User: The target is DnaJ homolog subfamily C member 24-like, from Hymenoptera.

Target sequence: MSEESFTNYYEILGCDRDSTYEDLKQAYHELVLRYHPDKISATGSSDANKFRKIDEAWKILRDPCLRRQYDVEFKQAELEADCELVYAKLKPEELETTGENNAMSYPCRCGSSYSVNIEDLREKNNVLHIYCEECTFMIIVET

Starting minibinder: SNMAEKAKKFAERFIKVQKKFVSMVKKHPKLRKIKEFRKQAKEFEKVIKILEKLLKEAENDPEKNVMAILEIIKNWKLYFNDSVWELRKALQ

Predicted starting complex, target first:
């Protein structure tokens, strides 16, 4: 969850990672004029929330040291997300019975199978990450 | 860090499945006779050695090589998964 919630400050400012300081500054100023609470009193809390996000993005991207650190973290978050190959997100009902009465299975794209311990399925409101024993795919089982 | 620990686990898991592929090619005469599987086994042996070296260098510095490890896994994982599919199809 925390990895999936990595905030893209460039997207918030409508810029890309190659943007110069001056590009970022101009984008920030244009967005502030549009969403600043003092100038748009008739707008609801949605615009106040957008202003807060815009200000947060500028606070990081305006400082060359903070920006450099943020860019490293952004790249790492992208690479980590790319490393998990989720083949399927399943409920226990979608698993298949096996000849074993203590395990369920699900076929993998690679031709192997995932094996899920039935005792692990008994815990409610849980998220199971099951990795293929032969390739880099995984499944997520939500109980 | 959390990222360093995740990168280590990804690398260890990838090493494990690659070693299994290499072992299957060597173990089964039917697979061993096929030039493409021998080529793939040699490629994955090189990737295993690189990942093992990067992990060893990081033993006393957990943040070392995190980016290099993740990039190798990103670049090789889909090709590896396709190779596994082909290998299992040949054993049917």

All structures and binding outcomes here are computed predictions, not measurements.

What does p.Phe14Arg do in the binder's first helix?

Reply: It is expected to hurt. Phe14 rests against target Thr136. Arginine keeps that contact and adds a hydrogen bond to the backbone of target Cys83, but binder Lys77, Leu78 and Val84 all lose some packing. The new bond apparently cannot repay a looser fit along helix 4.

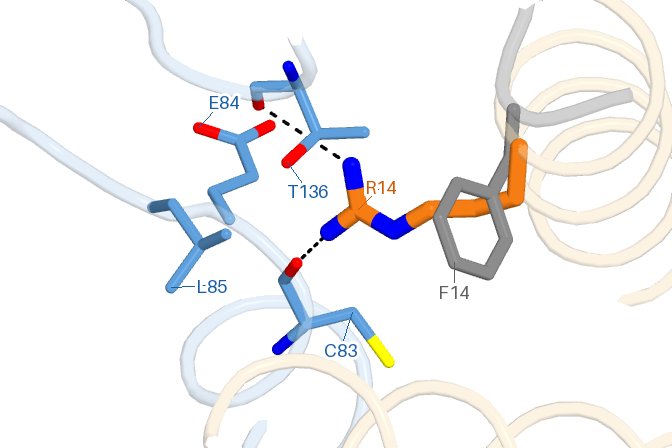
The p.Phe14Arg site near target Cys83 and Thr136, with the old side chain gray, the new one orange and target residues blue. Throughout, dashed lines are the polar contacts of just the one model drawn; only those that persist from model to model count as bonds in the text.

User: What about p.Lys6Met, in the same helix?

Reply: This scores below the baseline. Both side chains lie against target Glu80, but only the positively charged lysine forms a salt bridge with it. Losing that pairing is a plausible cause, although some helix 4 packing also disappears.

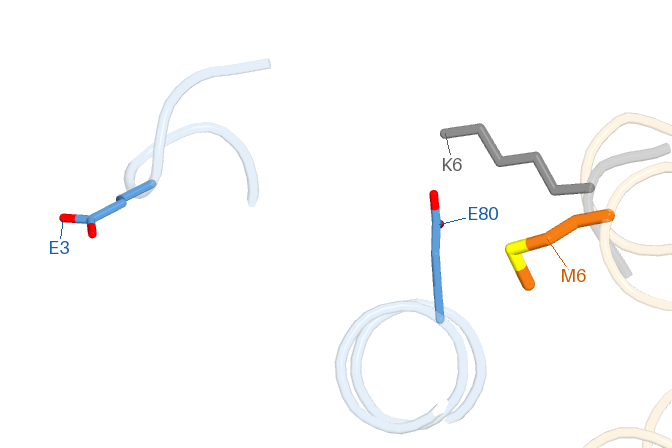
Binder p.Lys6Met with target Glu3 and Glu80.

User: How does p.Arg88Leu fare in helix 4?

Reply: It is expected to be a much weaker binder. Arg88 lies along target Cys110, Gly111 and Ser112, hydrogen-bonds to the Gly111 backbone and forms a salt bridge with target Glu134. Leucine's side chain can make neither polar interaction, which may explain the drop. The variant cannot be placed reliably, so its contacts are unknown.

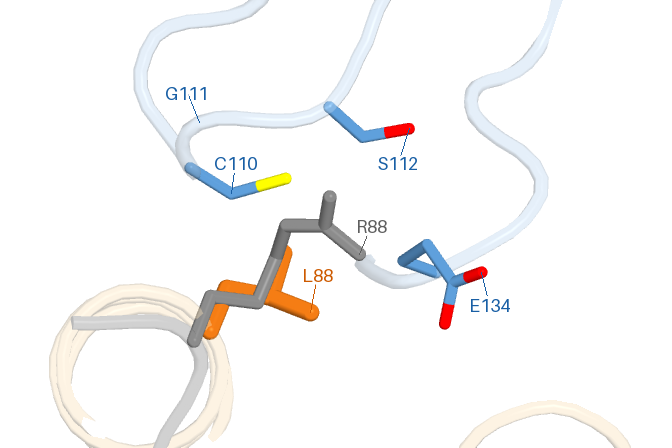
Binder p.Arg88Leu with target Cys110, Gly111, Ser112 and Glu134.

User: And p.Asn81Gly, two turns earlier?

Reply: That scores far below the baseline. Asn81 nestles against target Cys135, Thr136 and Phe137, hydrogen-bonding to both the backbone and side chain of Thr136. Glycine removes the amide responsible and may also destabilize the helix. No dependable binding arrangement emerges.

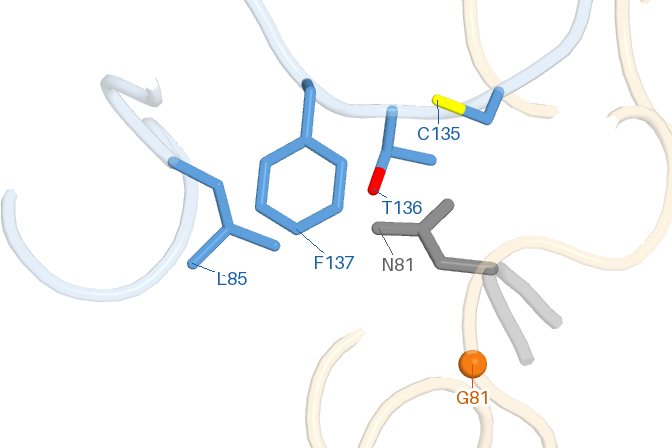
Binder p.Asn81Gly laid onto the earlier design's pose, beside target Cys135, Thr136 and Phe137.

User: What happens next door with p.Phe80Met?

Reply: The mutation is expected to hurt. Phe80 only grazes target Glu134, Cys135 and Thr136, whereas methionine settles against Thr136. Binder Arg88 gains a hydrogen bond to the target Cys110 backbone, but it and binder Lys77 and Val84 each lose packing. The aromatic ring may help position these neighbours.

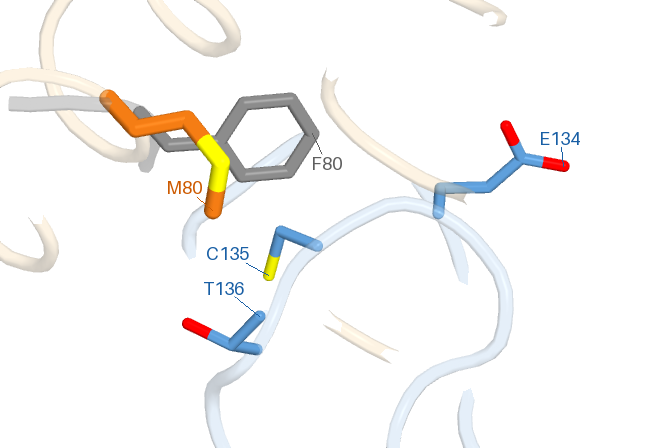
Binder p.Phe80Met with target Glu134, Cys135 and Thr136.

User: Back at position 81, what does p.Asn81Arg give?

Reply: A much weaker binder is expected, with no trustworthy placement on the target. Arginine can donate hydrogen bonds, but is probably too long to reproduce asparagine's bonds to target Thr136. Together with the glycine trial, this suggests the site needs a compact polar group.

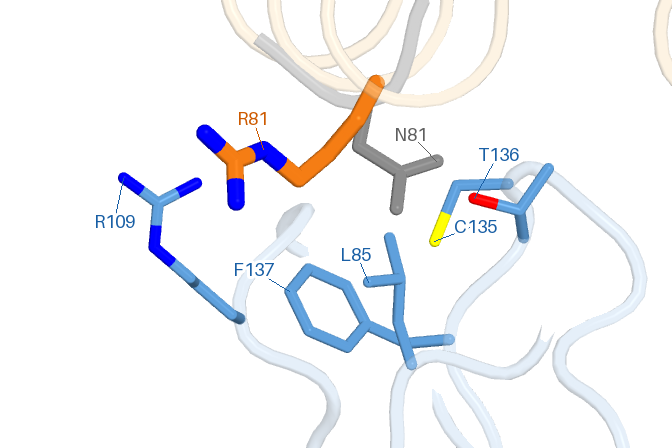
Binder p.Asn81Arg with target Arg109, Cys135, Thr136 and Phe137.

User: How about p.Ala4Pro, at the start of helix 1?

Reply: It scores above the baseline and is carried forward. Neither residue touches the target consistently, so contacts do not explain the gain. Proline is often tolerated in a helix's first turn and might steady this end.

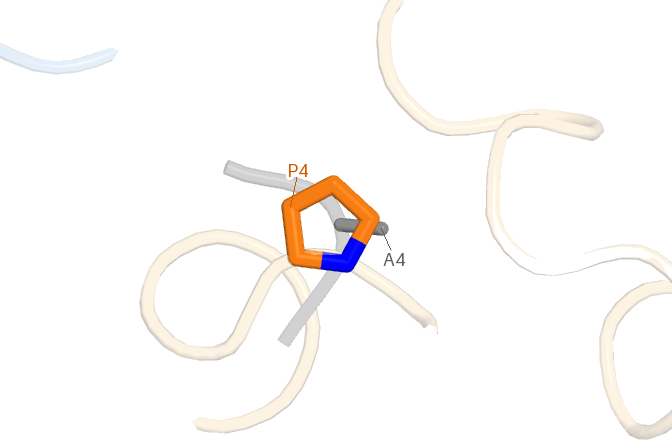
Binder p.Ala4Pro, with no target residue near enough to draw.

User: What does p.Val17Tyr do further along that helix?

Reply: It is expected to hurt considerably. Val17 sits against target Glu134 and Cys135. Tyrosine retains both, reaches target Glu133 and hydrogen-bonds to the target Cys132 backbone, while binder Val84 loses touch with Cys135. Despite its extra contacts, the ring may crowd a space that suits valine.

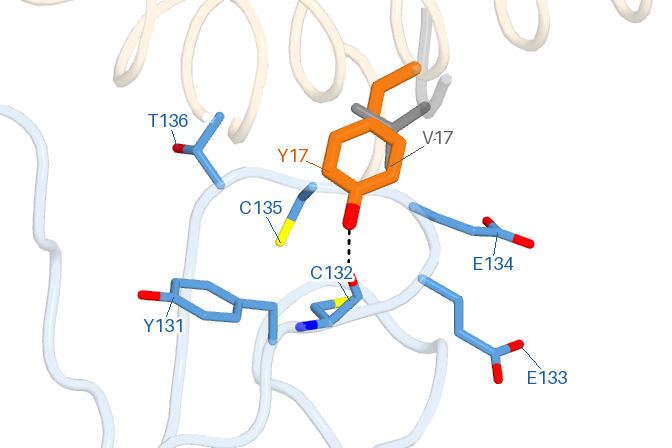
Binder p.Val17Tyr beside the target stretch from Tyr131 to Thr136.

User: And p.Lys20Arg, one turn on?

Reply: It scores about level with the baseline, so lysine stays. Either residue touches target Glu134 and forms a salt bridge with it, suggesting that either positive group serves.

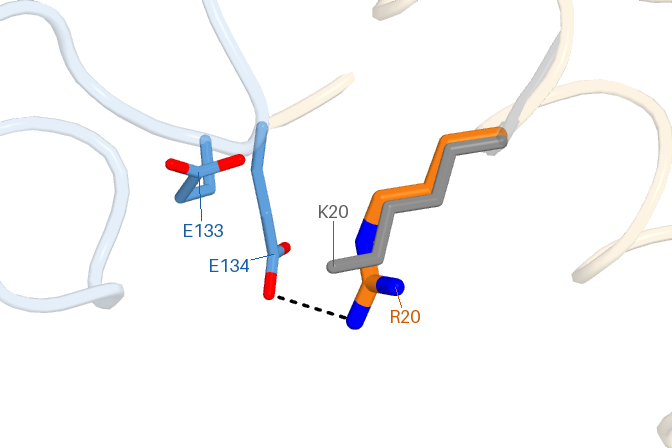
Binder p.Lys20Arg with target Glu133 and Glu134.

User: What comes of p.Lys74Asn in helix 4?

Reply: Little change is expected, and it is not kept. The salt bridge from Lys74 to target Asp82 goes, but asparagine contacts target Asp82 and Cys83 and hydrogen-bonds to the target backbone at Leu79 and Cys83. These interactions may offset the loss.

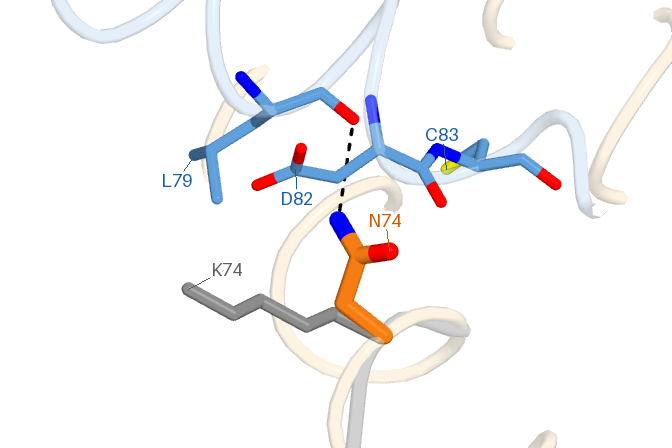
Binder p.Lys74Asn with target Leu79, Asp82 and Cys83.

User: What about p.Leu70Asn, a turn earlier?

Reply: This trial scores far below the baseline. Leu70 meets target Leu79 and Glu80, while asparagine reaches only Leu79. Binder Phe10 and Glu71 also lose packing, although binder Lys77 gains a hydrogen bond to the target Cys83 backbone. A polar amide is probably a poor partner for the target's hydrophobic leucine.

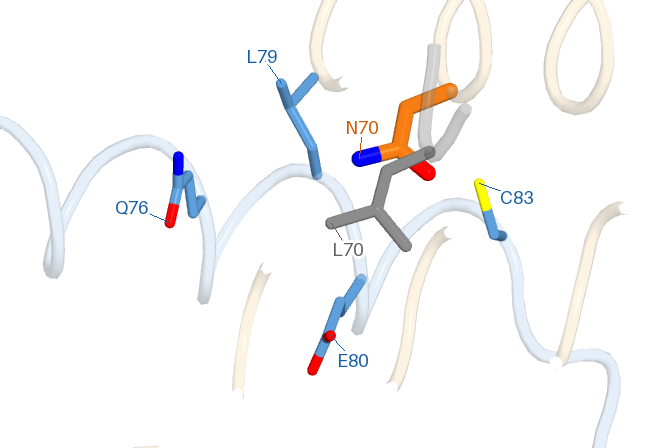
Binder p.Leu70Asn with target Gln76, Leu79, Glu80 and Cys83.

User: How does p.Phe10Met + p.Met67Leu + p.Lys77Gln fare?

Reply: It is expected to be a stronger binder and becomes the baseline, with Pro4 retained. In helix 1, Met10 covers target Glu80, Cys83 and Glu84 as phenylalanine does. In helix 4, Leu67 keeps target Lys75 and Gln76 but gives up Leu79. Gln77 trades lysine's hydrogen bond to the target Asp82 backbone for bonds to the Cys83 backbone and Thr136, linking two stretches of the target.

Elsewhere, the binder Met3 backbone bonds to target Gln76, and binder Lys6 gains a salt bridge with target Glu84, while binder Lys16 loses its bridge to target Glu133. The glutamine link is an appealing explanation, but the credit belongs to the combination.

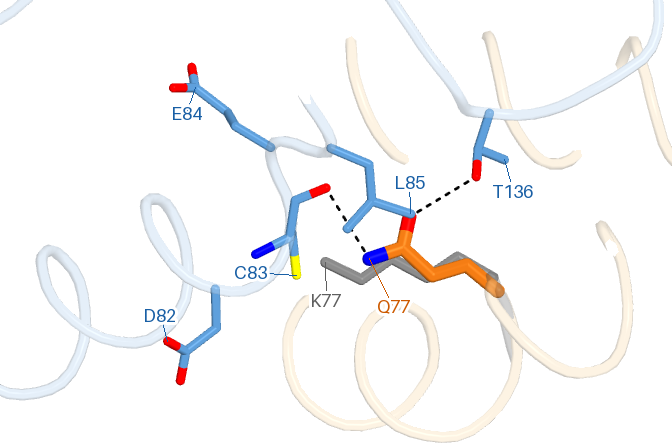
Binder p.Lys77Gln with target Asp82, Cys83, Leu85 and Thr136.

User: On that baseline, what does p.Leu70Ile do?

Reply: It is expected to hurt. Isoleucine still meets target Leu79 and Glu80, but binder Met3 loses its bond to target Gln76, and binder Met10 parts from target Glu80 and Glu84. Branching nearer the backbone may shift helix 1, so shape seems to matter alongside hydrophobicity.

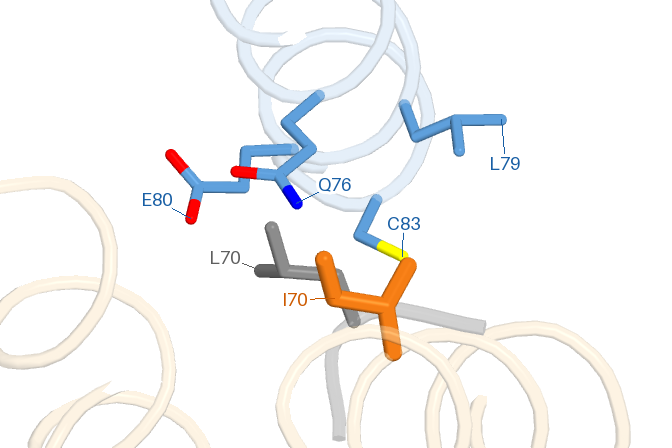
Binder p.Leu70Ile with target Gln76, Leu79, Glu80 and Cys83.

User: What does p.Lys20Arg give in this background?

Reply: Again it scores about the same and is not adopted. Arginine preserves lysine's packing and salt bridge with target Glu134, consistent with the two being interchangeable here.

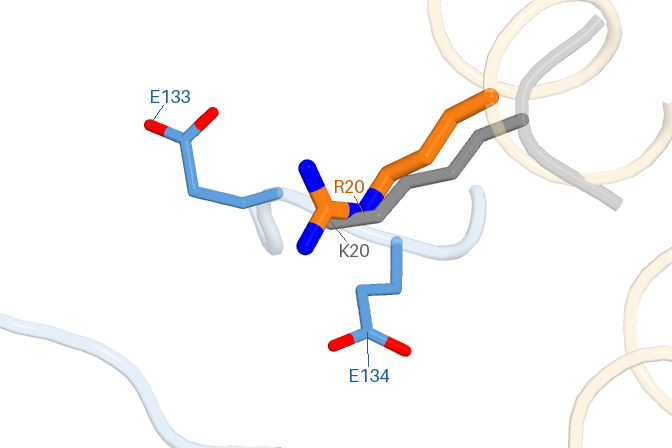
Binder p.Lys20Arg beside target Glu133 and Glu134.

User: And p.Gln77Tyr?

Reply: That scores below the baseline. Tyrosine still lies against target Cys83, Leu85 and Thr136, but lacks glutamine's hydrogen bonds to Cys83 and Thr136. Binder Lys16 regains its salt bridge without rescuing the result, which supports a role for those bonds.

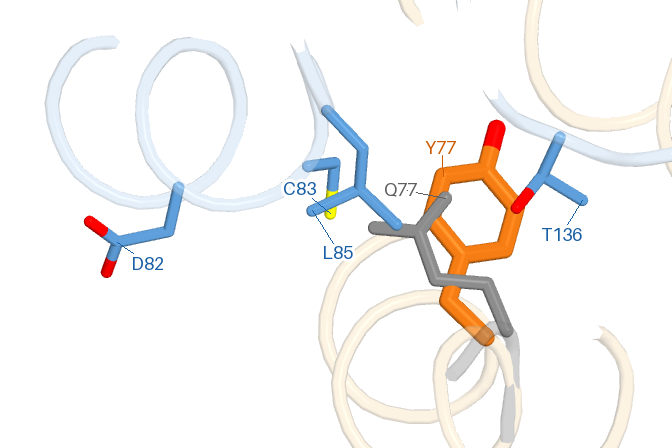
Binder p.Gln77Tyr with target Cys83, Leu85 and Thr136.

User: What happens with p.Pro4Ala + p.Lys16Asn + p.Lys74Glu?

Reply: This is expected to be a far weaker binder. It also sits differently on the target: where Lys74 pairs with target Asp82, Glu74 pairs with target Arg68 and touches Val72. Pro4 only brushes target Gln76, and neither Ala4 nor either residue at binder position 16 makes a lasting contact. Repulsion from Asp82 could drive the move, but the trial also undoes the favorable proline, so the blame cannot be assigned to one mutation.

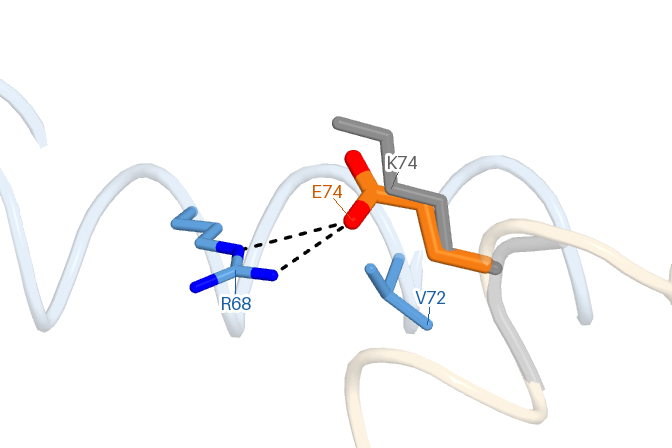
Binder p.Lys74Glu with target Arg68 and Val72, the old binder laid onto the new pose.

User: How about p.Met3Phe + p.Met10Leu + p.Leu70Ile?

Reply: The combination scores below the baseline. At the start of helix 1, Phe3 touches target Gln76, Leu79 and Glu80 but lacks Met3's backbone hydrogen bond. Leu10 leaves target Glu80, Cys83 and Glu84 for Tyr131, and Ile70 exchanges target Glu80 for Cys83. Binder Val66 and Leu67 lose packing too. Since p.Leu70Ile is unfavorable alone, the effects of the other mutations remain unclear.

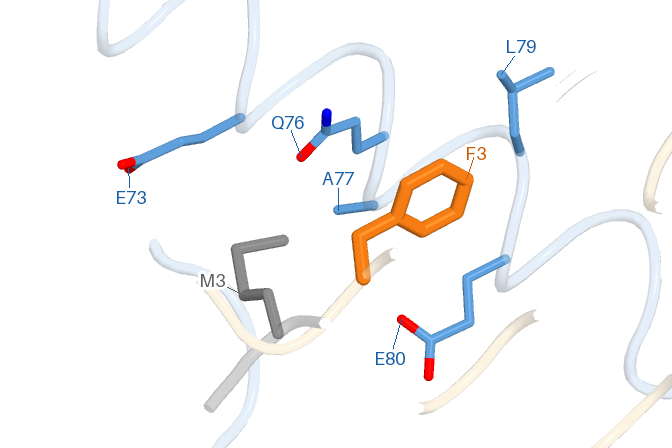
Binder p.Met3Phe with target Gln76, Ala77, Leu79 and Glu80.

User: What does p.Trp85Ile do in helix 4?

Reply: It is expected to make little difference, and tryptophan stays. Both residues rest on target Cys110, so the large ring appears unnecessary for that contact.

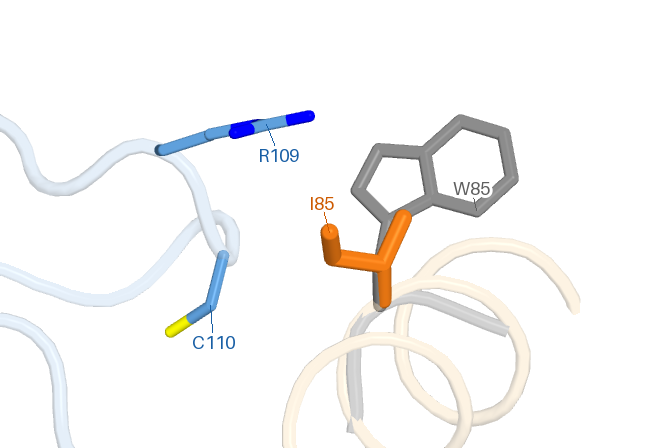
Binder p.Trp85Ile with target Arg109 and Cys110.

User: Which design is best overall, and what does this target want?

Reply: The best carries p.Ala4Pro + p.Phe10Met + p.Met67Leu + p.Lys77Gln. It scores far above the start, and its interface is predicted with confidence.

Its sequence is: SNMPEKAKKMAERFIKVQKKFVSMVKKHPKLRKIKEFRKQAKEFEKVIKILEKLLKEAENDPEKNVLAILEIIKNWQLYFNDSVWELRKALQ

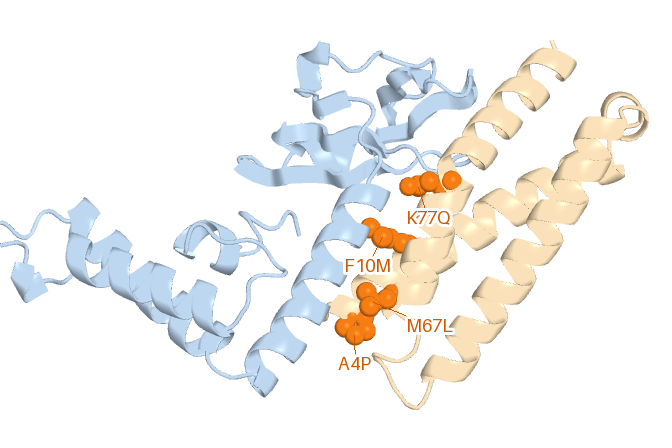
The whole final complex, with the target pale blue, the binder pale orange and side chains that differ from the start as orange spheres.

The predictions favor well-fitted polar groups along binder helix 4: Asn81 bonding to target Thr136, Gln77 linking target Cys83 and Thr136, and Arg88 engaging target Gly111 and Glu134. For packing, they favor leucine at binder position 70, compact valine at 17 and phenylalanine at 14 and 80. Binder Pro4 is preferred despite scarcely meeting the target, while Met10 and Leu67 are supported only in combination with Gln77.

Positive side chains at binder positions 6 and 20 suit the acidic surface, with lysine or arginine serving at 20. Position 74 accepts lysine or asparagine, and 85 tryptophan or isoleucine. The predictions argue against replacing binder Asn81 or Arg88, adding a bulky ring at 17 or 77, putting a polar or beta-branched residue at 70 and, less certainly, placing a negative charge at 74.